Mutating a minibinder against tRNA pseudouridine synthase A

The target is bacterial tRNA pseudouridine synthase A.

Target sequence: MRNIRLRLAYDGTRYVGWQVQPNGQSIQACLEQAIEQLTGAATRVTAAGRTDSGVHAVGQVANFATASNIPCSNIRSGLQHFLPDEIVVVEVDEVSEEFHATYSATGKWYRYVIHNARPRHPFLGNYAWQYEADLDIEAMQAAAERLIGTHDFRAFETQHPNRASSVRTVDRLDVTRHDQFSTWSLWPVDTEPVTDHGPFIWIDIAADGFLYNMVRAITGTLIQVGRGRMTADQLAAVLADGTRDDAGETAPACGLYLMRVEYDGETIASPDPGSS

Starting 76-residue minibinder: MTYREKVKAHFAYAMGDFDLANAMMSAFEEFWDENEIDDEIFWFHNLSEEEAKALFDFLMKKYEEFLEEQKRKGLQ

Modelled complex:
Amino acid sequence: MRNIRLRLAYDGTRYVGWQVQPNGQSIQACLEQAIEQLTGAATRVTAAGRTDSGVHAVGQVANFATASNIPCSNIRSGLQHFLPDEIVVVEVDEVSEEFHATYSATGKWYRYVIHNARPRHPFLGNYAWQYEADLDIEAMQAAAERLIGTHDFRAFETQHPNRASSVRTVDRLDVTRHDQFSTWSLWPVDTEPVTDHGPFIWIDIAADGFLYNMVRAITGTLIQVGRGRMTADQLAAVLADGTRDDAGETAPACGLYLMRVEYDGETIASPDPGSS
Amino acid sequence: MTYREKVKAHFAYAMGDFDLANAMMSAFEEFWDENEIDDEIFWFHNLSEEEAKALFDFLMKKYEEFLEEQKRKGLQ
């Protein structure tokens, strides 16, 4: 018996998300069908996290059990043969029986991509939030620093009637400008050239966990800071004492990318993980 | 052993048998849905003793159902 780990990249545009649902095509269903076609056995896949409808991934992690003796390189190419073009198996390895994609994970890194320029770009409609108004990125970064650390993130959750805890620890939150859209690299690096006036804004956030729509709500709120409609002190007040109504709108799904999943003591999800 | 440790040990044990691994992965996802868990990584790392016991008891119930199903197939 073998435990097979996958790193997956996918264009989420046409999918109802990761999770199997009625009346829609899901990433999970496509992957499970490809595994059955490859191995001859109906197989369950577990992922590090469920991405919503229209959300993309560069570094989703999944695992499954198999009795097949197919080498990992042939699993990668074999799965790719049966998968739609929008779903790519980037890496395959065999892991210990103790590895579980969900509860072995210690955190996630998301990137949100904004195209902040005029005119709108005709090729980015499904891959970035196109935002034409001027944004003060220095103000956004200064306000974003108030969100780093352990806080109650209740104000940045869109559906939370009965959650036991909305306390999360954000380890990284960066707001940067870039000349190029380069988020489609399957081997993302921790640092990229920044500029003062490039048309792309990246919001990179890493945390021990995320509330429903948390990254998209934070992004929408940082936009209000960038427009000069909210100060860093007002953002801190929203974090401390606010509700969802005090925060900005939920940013569109099309700008959000699951970049990497973190696992203790392992170098997985990326060729340049920035981890030790 | 804590109930969180018992859950981890059961998943590792289940990976030794293809049909059991599939059944336990499906049971874990069913538990998510029944309990409206939406941040699986954070939730699992922050289980109360009561929550971990509830998950473990659910998995053991599903494990017993799996064993009964295997016995019925063995009689066919």
């Amino acid at each position: 018996m073998r435990n097979i780990r996958l790193r997956l990249a996918y264009d989420g545009t046409r999918y109802v998300g990761w999770q199997v649902q009625p009346n829609g095509q899901s990433i999970q269903a496509c992957l499970e069908q490809a595994i059955e076609q490859l191995t001859g056995a109906a197989t369950r896949v577990t992922a590090a996290g469920r991405t919503d409808s229209g959300v993309h991934a560069v570094g989703q992690v999944a695992n499954f059990a198999t009795a097949s003796n197919i080498p990992c390189s042939n699993i990668r190419s074999g799965l790719q043969h049966f998968l739609p073009d929008e779903i790519v198996v980037v890496e395959v390895d065999e892991v210990s029986e103790e590895f579980h994609a969900t509860y072995s994970a210690t955190g996630k890194w998301y990137r949100y991509v904004i195209h902040n320029a005029r005119p709108r770009h005709p090729f980015l409609g499904n891959y970035a939030w196109q935002y034409e108004a001027d944004l003060d990125i220095e103000a956004m970064q200064a306000a974003a620093e108030r969100l780093i650390g352990t806080h109650d993130f209740r104000a940045f959750e869109t559906q939370h009637p009965n959650r036991a805890s909305s306390v999360r620890t954000v380890d990284r939150l960066d707001v940067t400008r870039h000349d190029q859209f380069s988020t489609w690299s399957l081997w993302p690096v921790d640092t990229e050239p920044v500029t003062d006036h490039g048309p792309f804004i990246w919001i990179d956030i890493a945390a021990d966990g995320f509330l429903y729509n948390m990254v998209r709500a934070i992004t929408g709120t940082l936009i209000q800071v960038g427009r000069g409609r909210m100060t860093a002190d007002q953002l801190a007040a929203v974090l401390a004492d606010g509700t969802r109504d005090d925060a900005g709108e939920t940013a569109p799904a099309c700008g959000l990318y699951l970049m990497r999943v973190e696992y203790d003591g392992e170098t997985i999800a990326s060729p340049d993980p920035g981890s030790s | 052993m804590t109930y969180r440790e018992k859950v981890k040990a059961h998943f590792a044990y289940a990976m030794g048998d293809f049909d059991l691994a599939n059944a336990m992965m499906s049971a874990f996802e069913e538990f998510w849905d029944e309990n409206e868990i939406d941040d699986e990584i954070f939730w699992f790392h922050n289980l109360s003793e009561e929550e971990a016991k509830a998950l473990f008891d659910f998995l053991m119930k599903k494990y017993e159902e799996f064993l009964e199903e295997q016995k019925r197939k063995g009689l066919q």

All structures and binding outcomes here are computational predictions, and none has been measured.

Met15, in the binder's first helix, rests against the target's Asn3, Ala65 and Glu97. Does Met15Ile cost anything in binding? No, predicted binding improves greatly, and this variant becomes the incumbent, the design that subsequent mutations build on. Ile15 keeps the contacts with Asn3 and Glu97 but leaves Ala65. Elsewhere, the backbone of binder Lys8 gains a hydrogen bond to target Tyr103, and binder Phe18 and Asn22 reach target Thr43. The shorter, branched side chain may let the neighboring surfaces settle together.

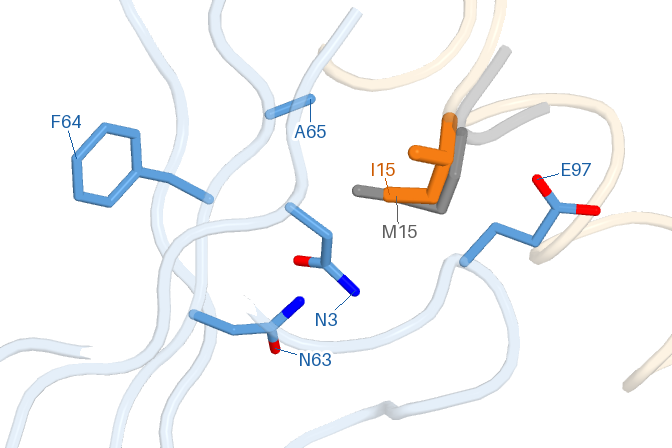
Met15Ile, with the old side chain in gray, the new one in orange, and target Asn3, Asn63, Phe64, Ala65 and Glu97 in blue. Throughout, dashed lines are the polar contacts of just the one model drawn; the text follows the consensus of the predictions, so the two can differ.

Binder Lys8 leans on target Tyr103 as well as making that backbone bond. Does binding rise after Lys8Gln? No, it is predicted to fall sharply. Gln8 still touches Tyr103 and bonds to the backbone of target Glu98, but its own backbone bond to Tyr103 disappears, and binder Phe28 also leaves that tyrosine. The new bond apparently cannot make up for the altered seating.

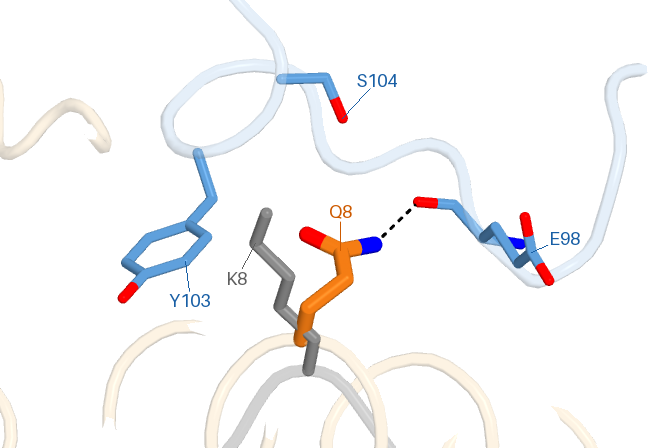
Lys8Gln beside target Glu98, Tyr103 and Ser104.

Gly16, also in the binder's first helix, only grazes target Met1. In which direction does Gly16Phe push binding? Steeply downward, in the prediction. The ring meets target Met1, Arg2 and Ala65, and binder Ala12 and Tyr13 gain contacts too. However, binder Lys8 lets go of target Tyr103, and binder Phe11 of target His100. The added bulk probably shifts the helix out of a better position.

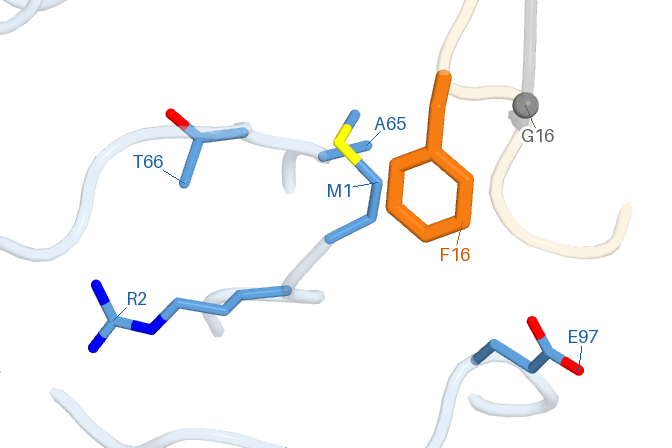
Gly16Phe near target Met1, Arg2 and Ala65, with the old binder laid onto the new pose.

A turn away, binder Ala12 sits against target Glu97 and Glu98. Is there a price for Ala12His? Yes, a large loss of predicted binding. His12 retains only Glu98, and the bond from binder Lys8 to target Tyr103 breaks. The site seems to have too little room for a ring.

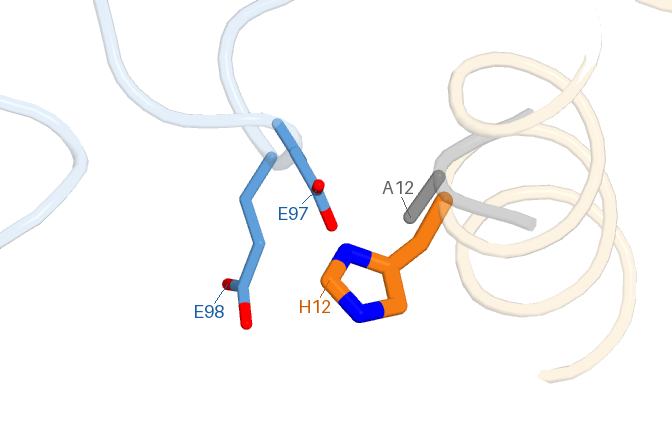
Ala12His next to target Glu97 and Glu98.

In the binder's third helix, Phe42 lies against target Arg168, Asp208 and Gly209. Does Phe42His raise binding? Yes, predicted binding rises, and the incumbent now carries Met15Ile/Phe42His. His42 stays against Arg168 and Asp208 while adding hydrogen bonds to Arg168 and the backbone of target Val167. Histidine likely suits this polar patch because it offers a flat ring along with nitrogens that can form hydrogen bonds.

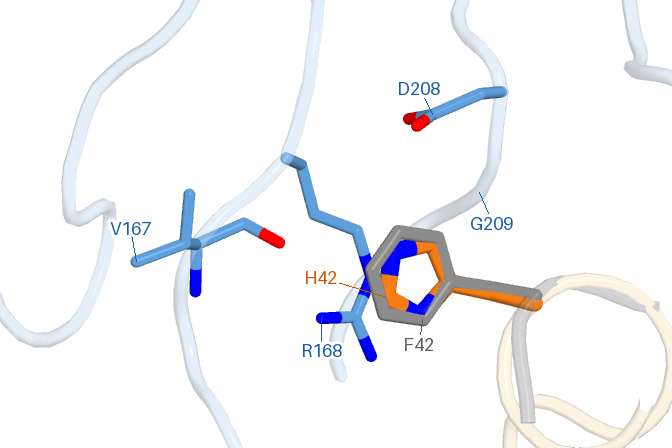
Phe42His among target Val167, Arg168, Asp208 and Gly209.

Back in the first helix, binder Phe11 nestles against target His100 and Tyr103. Which way does Phe11Arg move binding? The prediction drops a long way. Arg11 touches the same residues, but binder Lys8 loses its hold on Tyr103, and binder Ala12 parts from target Glu97. A flexible, charged side chain may support this aromatic cluster less well than a rigid ring does.

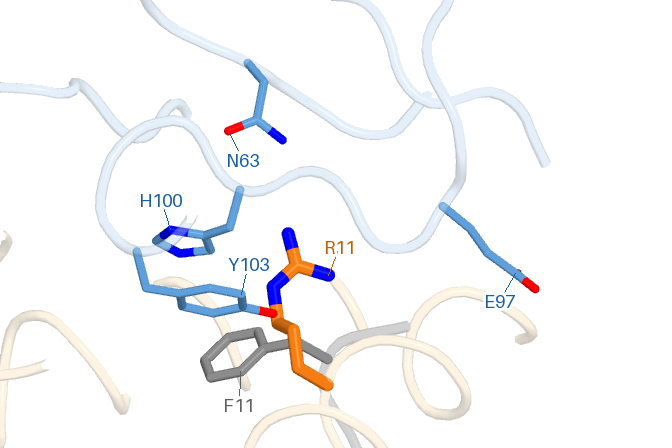
Phe11Arg with target Asn63, Glu97, His100 and Tyr103.

Ile41, in the binder's third helix, fits among target Thr102, Ala105, Thr106 and Lys108. Does Ile41Gly give up any binding? Yes, the computed loss is large. Glycine makes only glancing contact with the target, and binder His42 loses its bond to the backbone of target Val167. Removing the side chain presumably leaves a gap, and glycine may also loosen the helix.

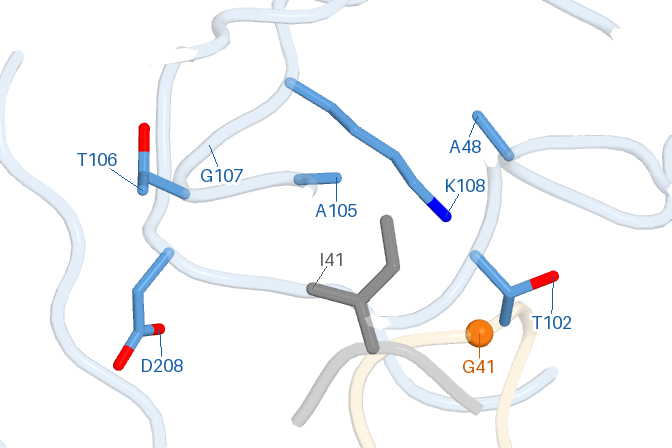
Ile41Gly amid target Ala48, Thr102, Ala105, Thr106 and Lys108.

The incumbent still has Ala12 against target Glu97 and Glu98. Does binding go up with Ala12Leu? No, it is predicted to be far weaker. Leu12 touches both glutamates, yet binder Lys8 and Phe11 come away from target Tyr103. Since polar histidine and nonpolar leucine both fare badly here, size is the likeliest shared problem.

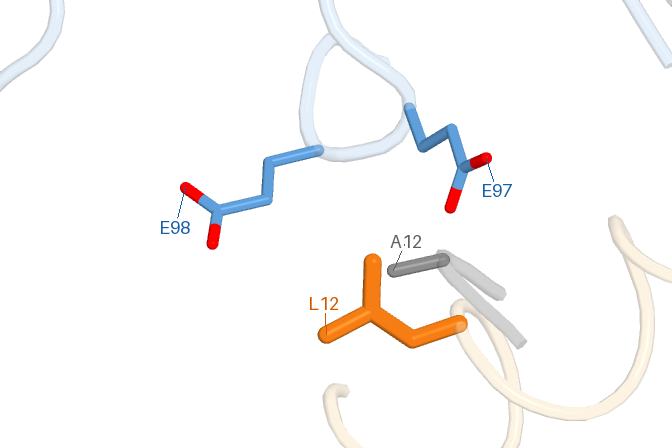
Ala12Leu alongside target Glu97 and Glu98.

Binder Ile41 likewise remains in contact with target Thr102, Ala105, Thr106 and Lys108. Where does Ile41Thr send binding? Far lower, according to the model. Thr41 forms hydrogen bonds to the backbones of target Ala48 and Thr102 but stays packed only against Ala105. Taken with the glycine variant, this suggests that the site needs nonpolar bulk, which extra hydrogen bonds do not replace.

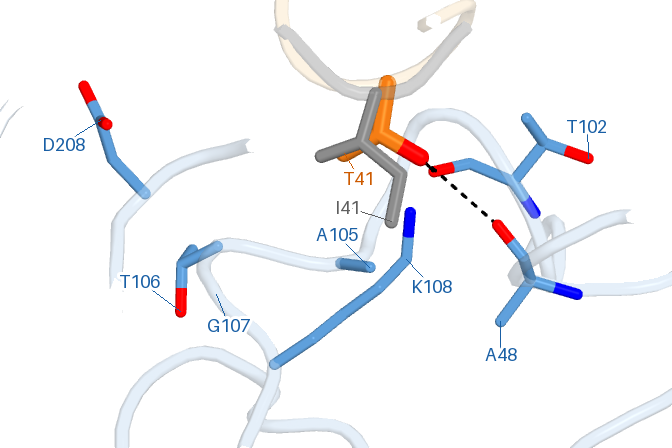
Ile41Thr surrounded by target Ala48, Thr102, Ala105, Thr106 and Lys108.

Asn22, in the binder's second helix, bonds to the backbones of target Ala42 and Arg44 and rests on Thr43 and Arg44. Does Asn22Ile cost any binding? Yes, predicted binding suffers heavily. Ile22 preserves the packing, but its side chain cannot form hydrogen bonds, and binder Ser26 also loses its bond to Arg44. This stretch of target backbone appears to need a polar partner.

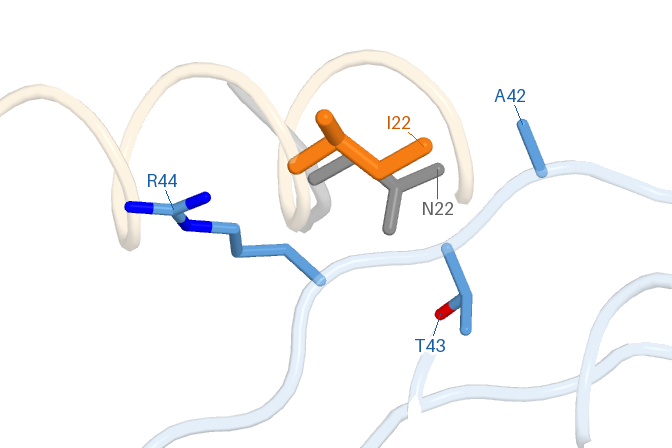
Asn22Ile facing target Ala42, Thr43 and Arg44.

The incumbent's Lys8 holds target Tyr103 through packing and a backbone hydrogen bond. Does Lys8Phe lift binding? No, the predicted outcome is much worse. This variant cannot be placed reliably on the target, so there are no trustworthy contacts to explain the result.

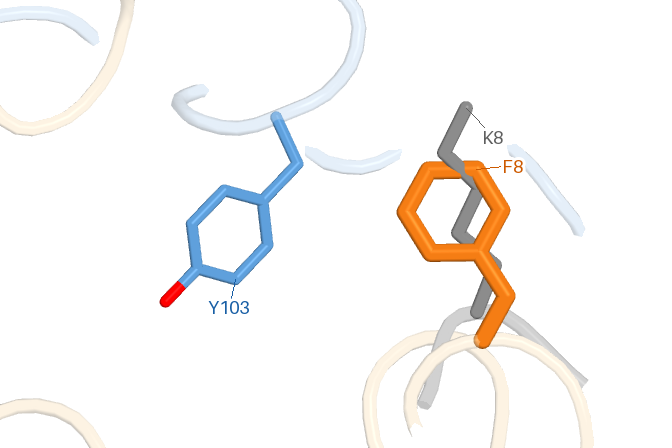
Lys8Phe shown with target Tyr103.

Binder His42 bonds to target Arg168 and the Val167 backbone, and also touches target Asp208. In which direction does His42Asp take binding? Strongly downward, by the computed estimate. Asp42 forms a salt bridge with Arg168, but the histidine's hydrogen bonds are gone, and binder Asp39 loses its own salt bridge to that arginine. The neighboring aspartates may be competing for the same partner.

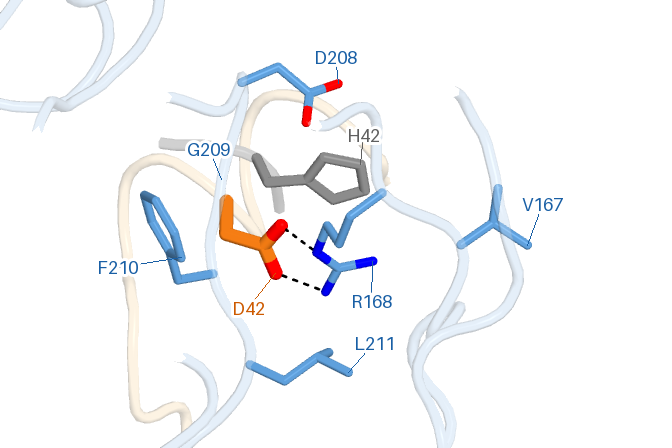
His42Asp near target Val167, Arg168, Asp208 and Gly209.

Glu36, in the loop between the binder's second and third helices, just brushes target Arg163. Does Glu36Lys carry a penalty? No, predicted binding holds about level, and without a gain the incumbent stays. Lys36 finds no lasting contact with the target. The charge reversal is probably tolerated because this side chain contributes little to the interface.

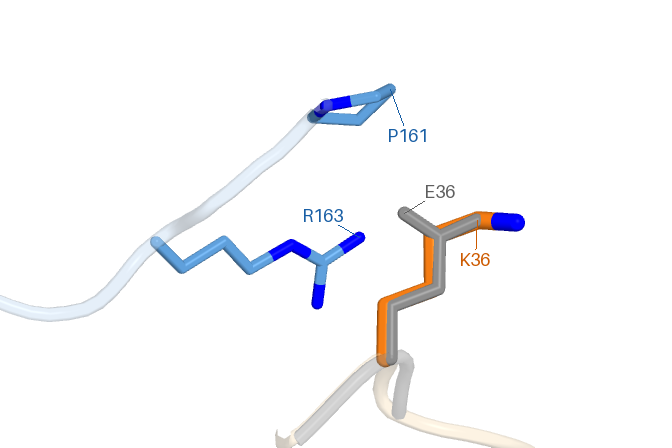
Glu36Lys with target Pro161 and Arg163.

Trp32, in the binder's second helix, lies against target Arg50 and Thr102. Does binding climb after Trp32Asp? No, it falls steeply in the prediction. Asp32 makes a salt bridge with Arg50, but the tryptophan's packing is lost, as is the bond from the backbone of binder Ile37 to Arg50. A broad aromatic surface seems to be worth more here than an opposite charge.

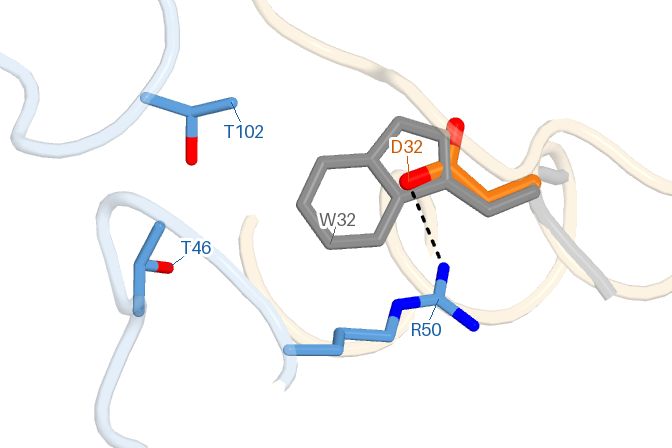
Trp32Asp beside target Thr46, Arg50 and Thr102.

Near the start of that helix, binder Phe18 spreads across target Met1, Ala41, Thr43, Ala65 and Thr66. Which way does Phe18Ile push binding? Nowhere much: predicted binding stays put, and the incumbent keeps Phe18. Ile18 retains only Met1, while binder Met25 picks up target Val45. The contacts do not readily explain why so much packing can be spared.

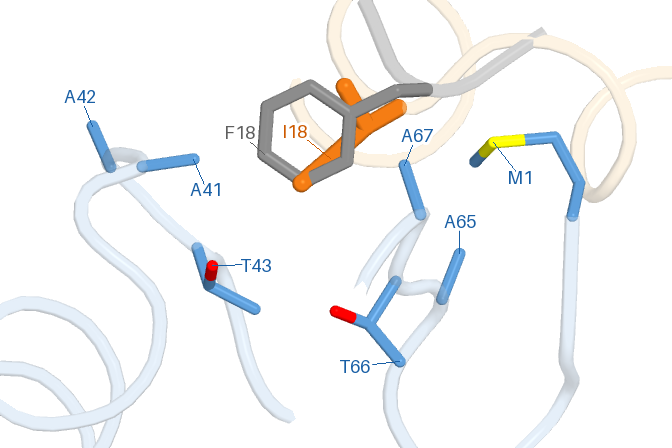
Phe18Ile among target Met1, Ala41, Thr43, Ala65 and Thr66.

Glu40, in the binder's third helix, forms a salt bridge with target Arg50. Does Glu40Gln sacrifice any binding? No, modelled binding is about the same, and the mutation is not carried forward. Gln40 merely skims target Arg50 and Thr102, and the backbone of binder Ile37 loses its bond to Arg50. The charge may be dispensable because binder Asp33 also pairs with that arginine.

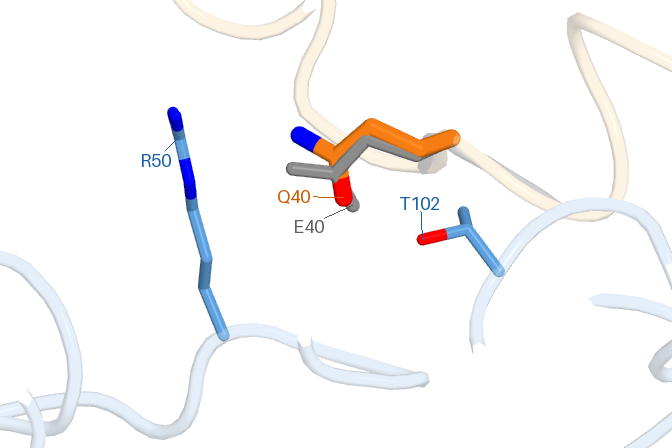
Glu40Gln next to target Arg50 and Thr102.

The best design overall is Met15Ile/Phe42His, which has a confidently modelled interface and is predicted to bind far better than the starting minibinder.

Its sequence: MTYREKVKAHFAYAIGDFDLANAMMSAFEEFWDENEIDDEIHWFHNLSEEEAKALFDFLMKKYEEFLEEQKRKGLQ

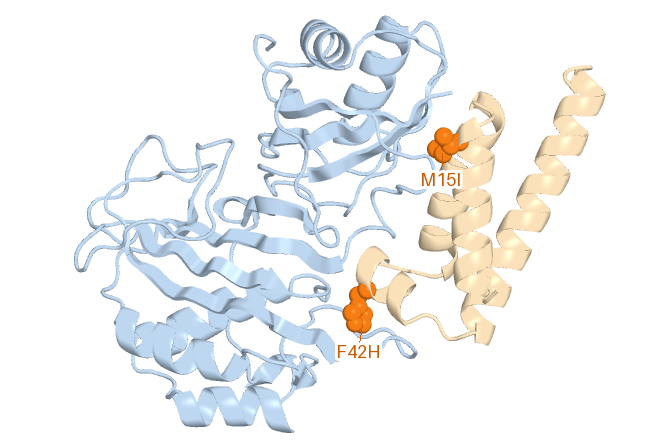
The whole final complex, with the target in pale blue, the binder in pale orange, and the Met15Ile/Phe42His side chains as orange spheres.

For this target, the predictions favor a first helix seated closely against target Tyr103, His100 and Glu97. On the binder, that means lysine at position 8, an aromatic ring at 11, a compact hydrophobic isoleucine at 15, and very small residues at 12 and 16. Many of the poorer variants lose the bond between the Lys8 backbone and Tyr103, although keeping it is no guarantee of a good result.

Further along the binder, they favor a polar Asn22 to bond with the target backbone at Ala42 and Arg44, and a broad Trp32 against target Arg50. In the third helix, they prefer nonpolar Ile41 filling the space by target Ala105 and Lys108, and His42 combining packing with hydrogen bonds at target Val167 and Arg168. Binder positions 18, 36 and 40 look more forgiving, each on the evidence of a single substitution.

The predictions argue against adding bulk at binder positions 12 and 16, shrinking Ile41, stripping the polar group from Asn22, or trading the rings at 11, 32 and 42 for charged side chains. A new salt bridge or hydrogen bond with this target has to be weighed against the contacts it displaces.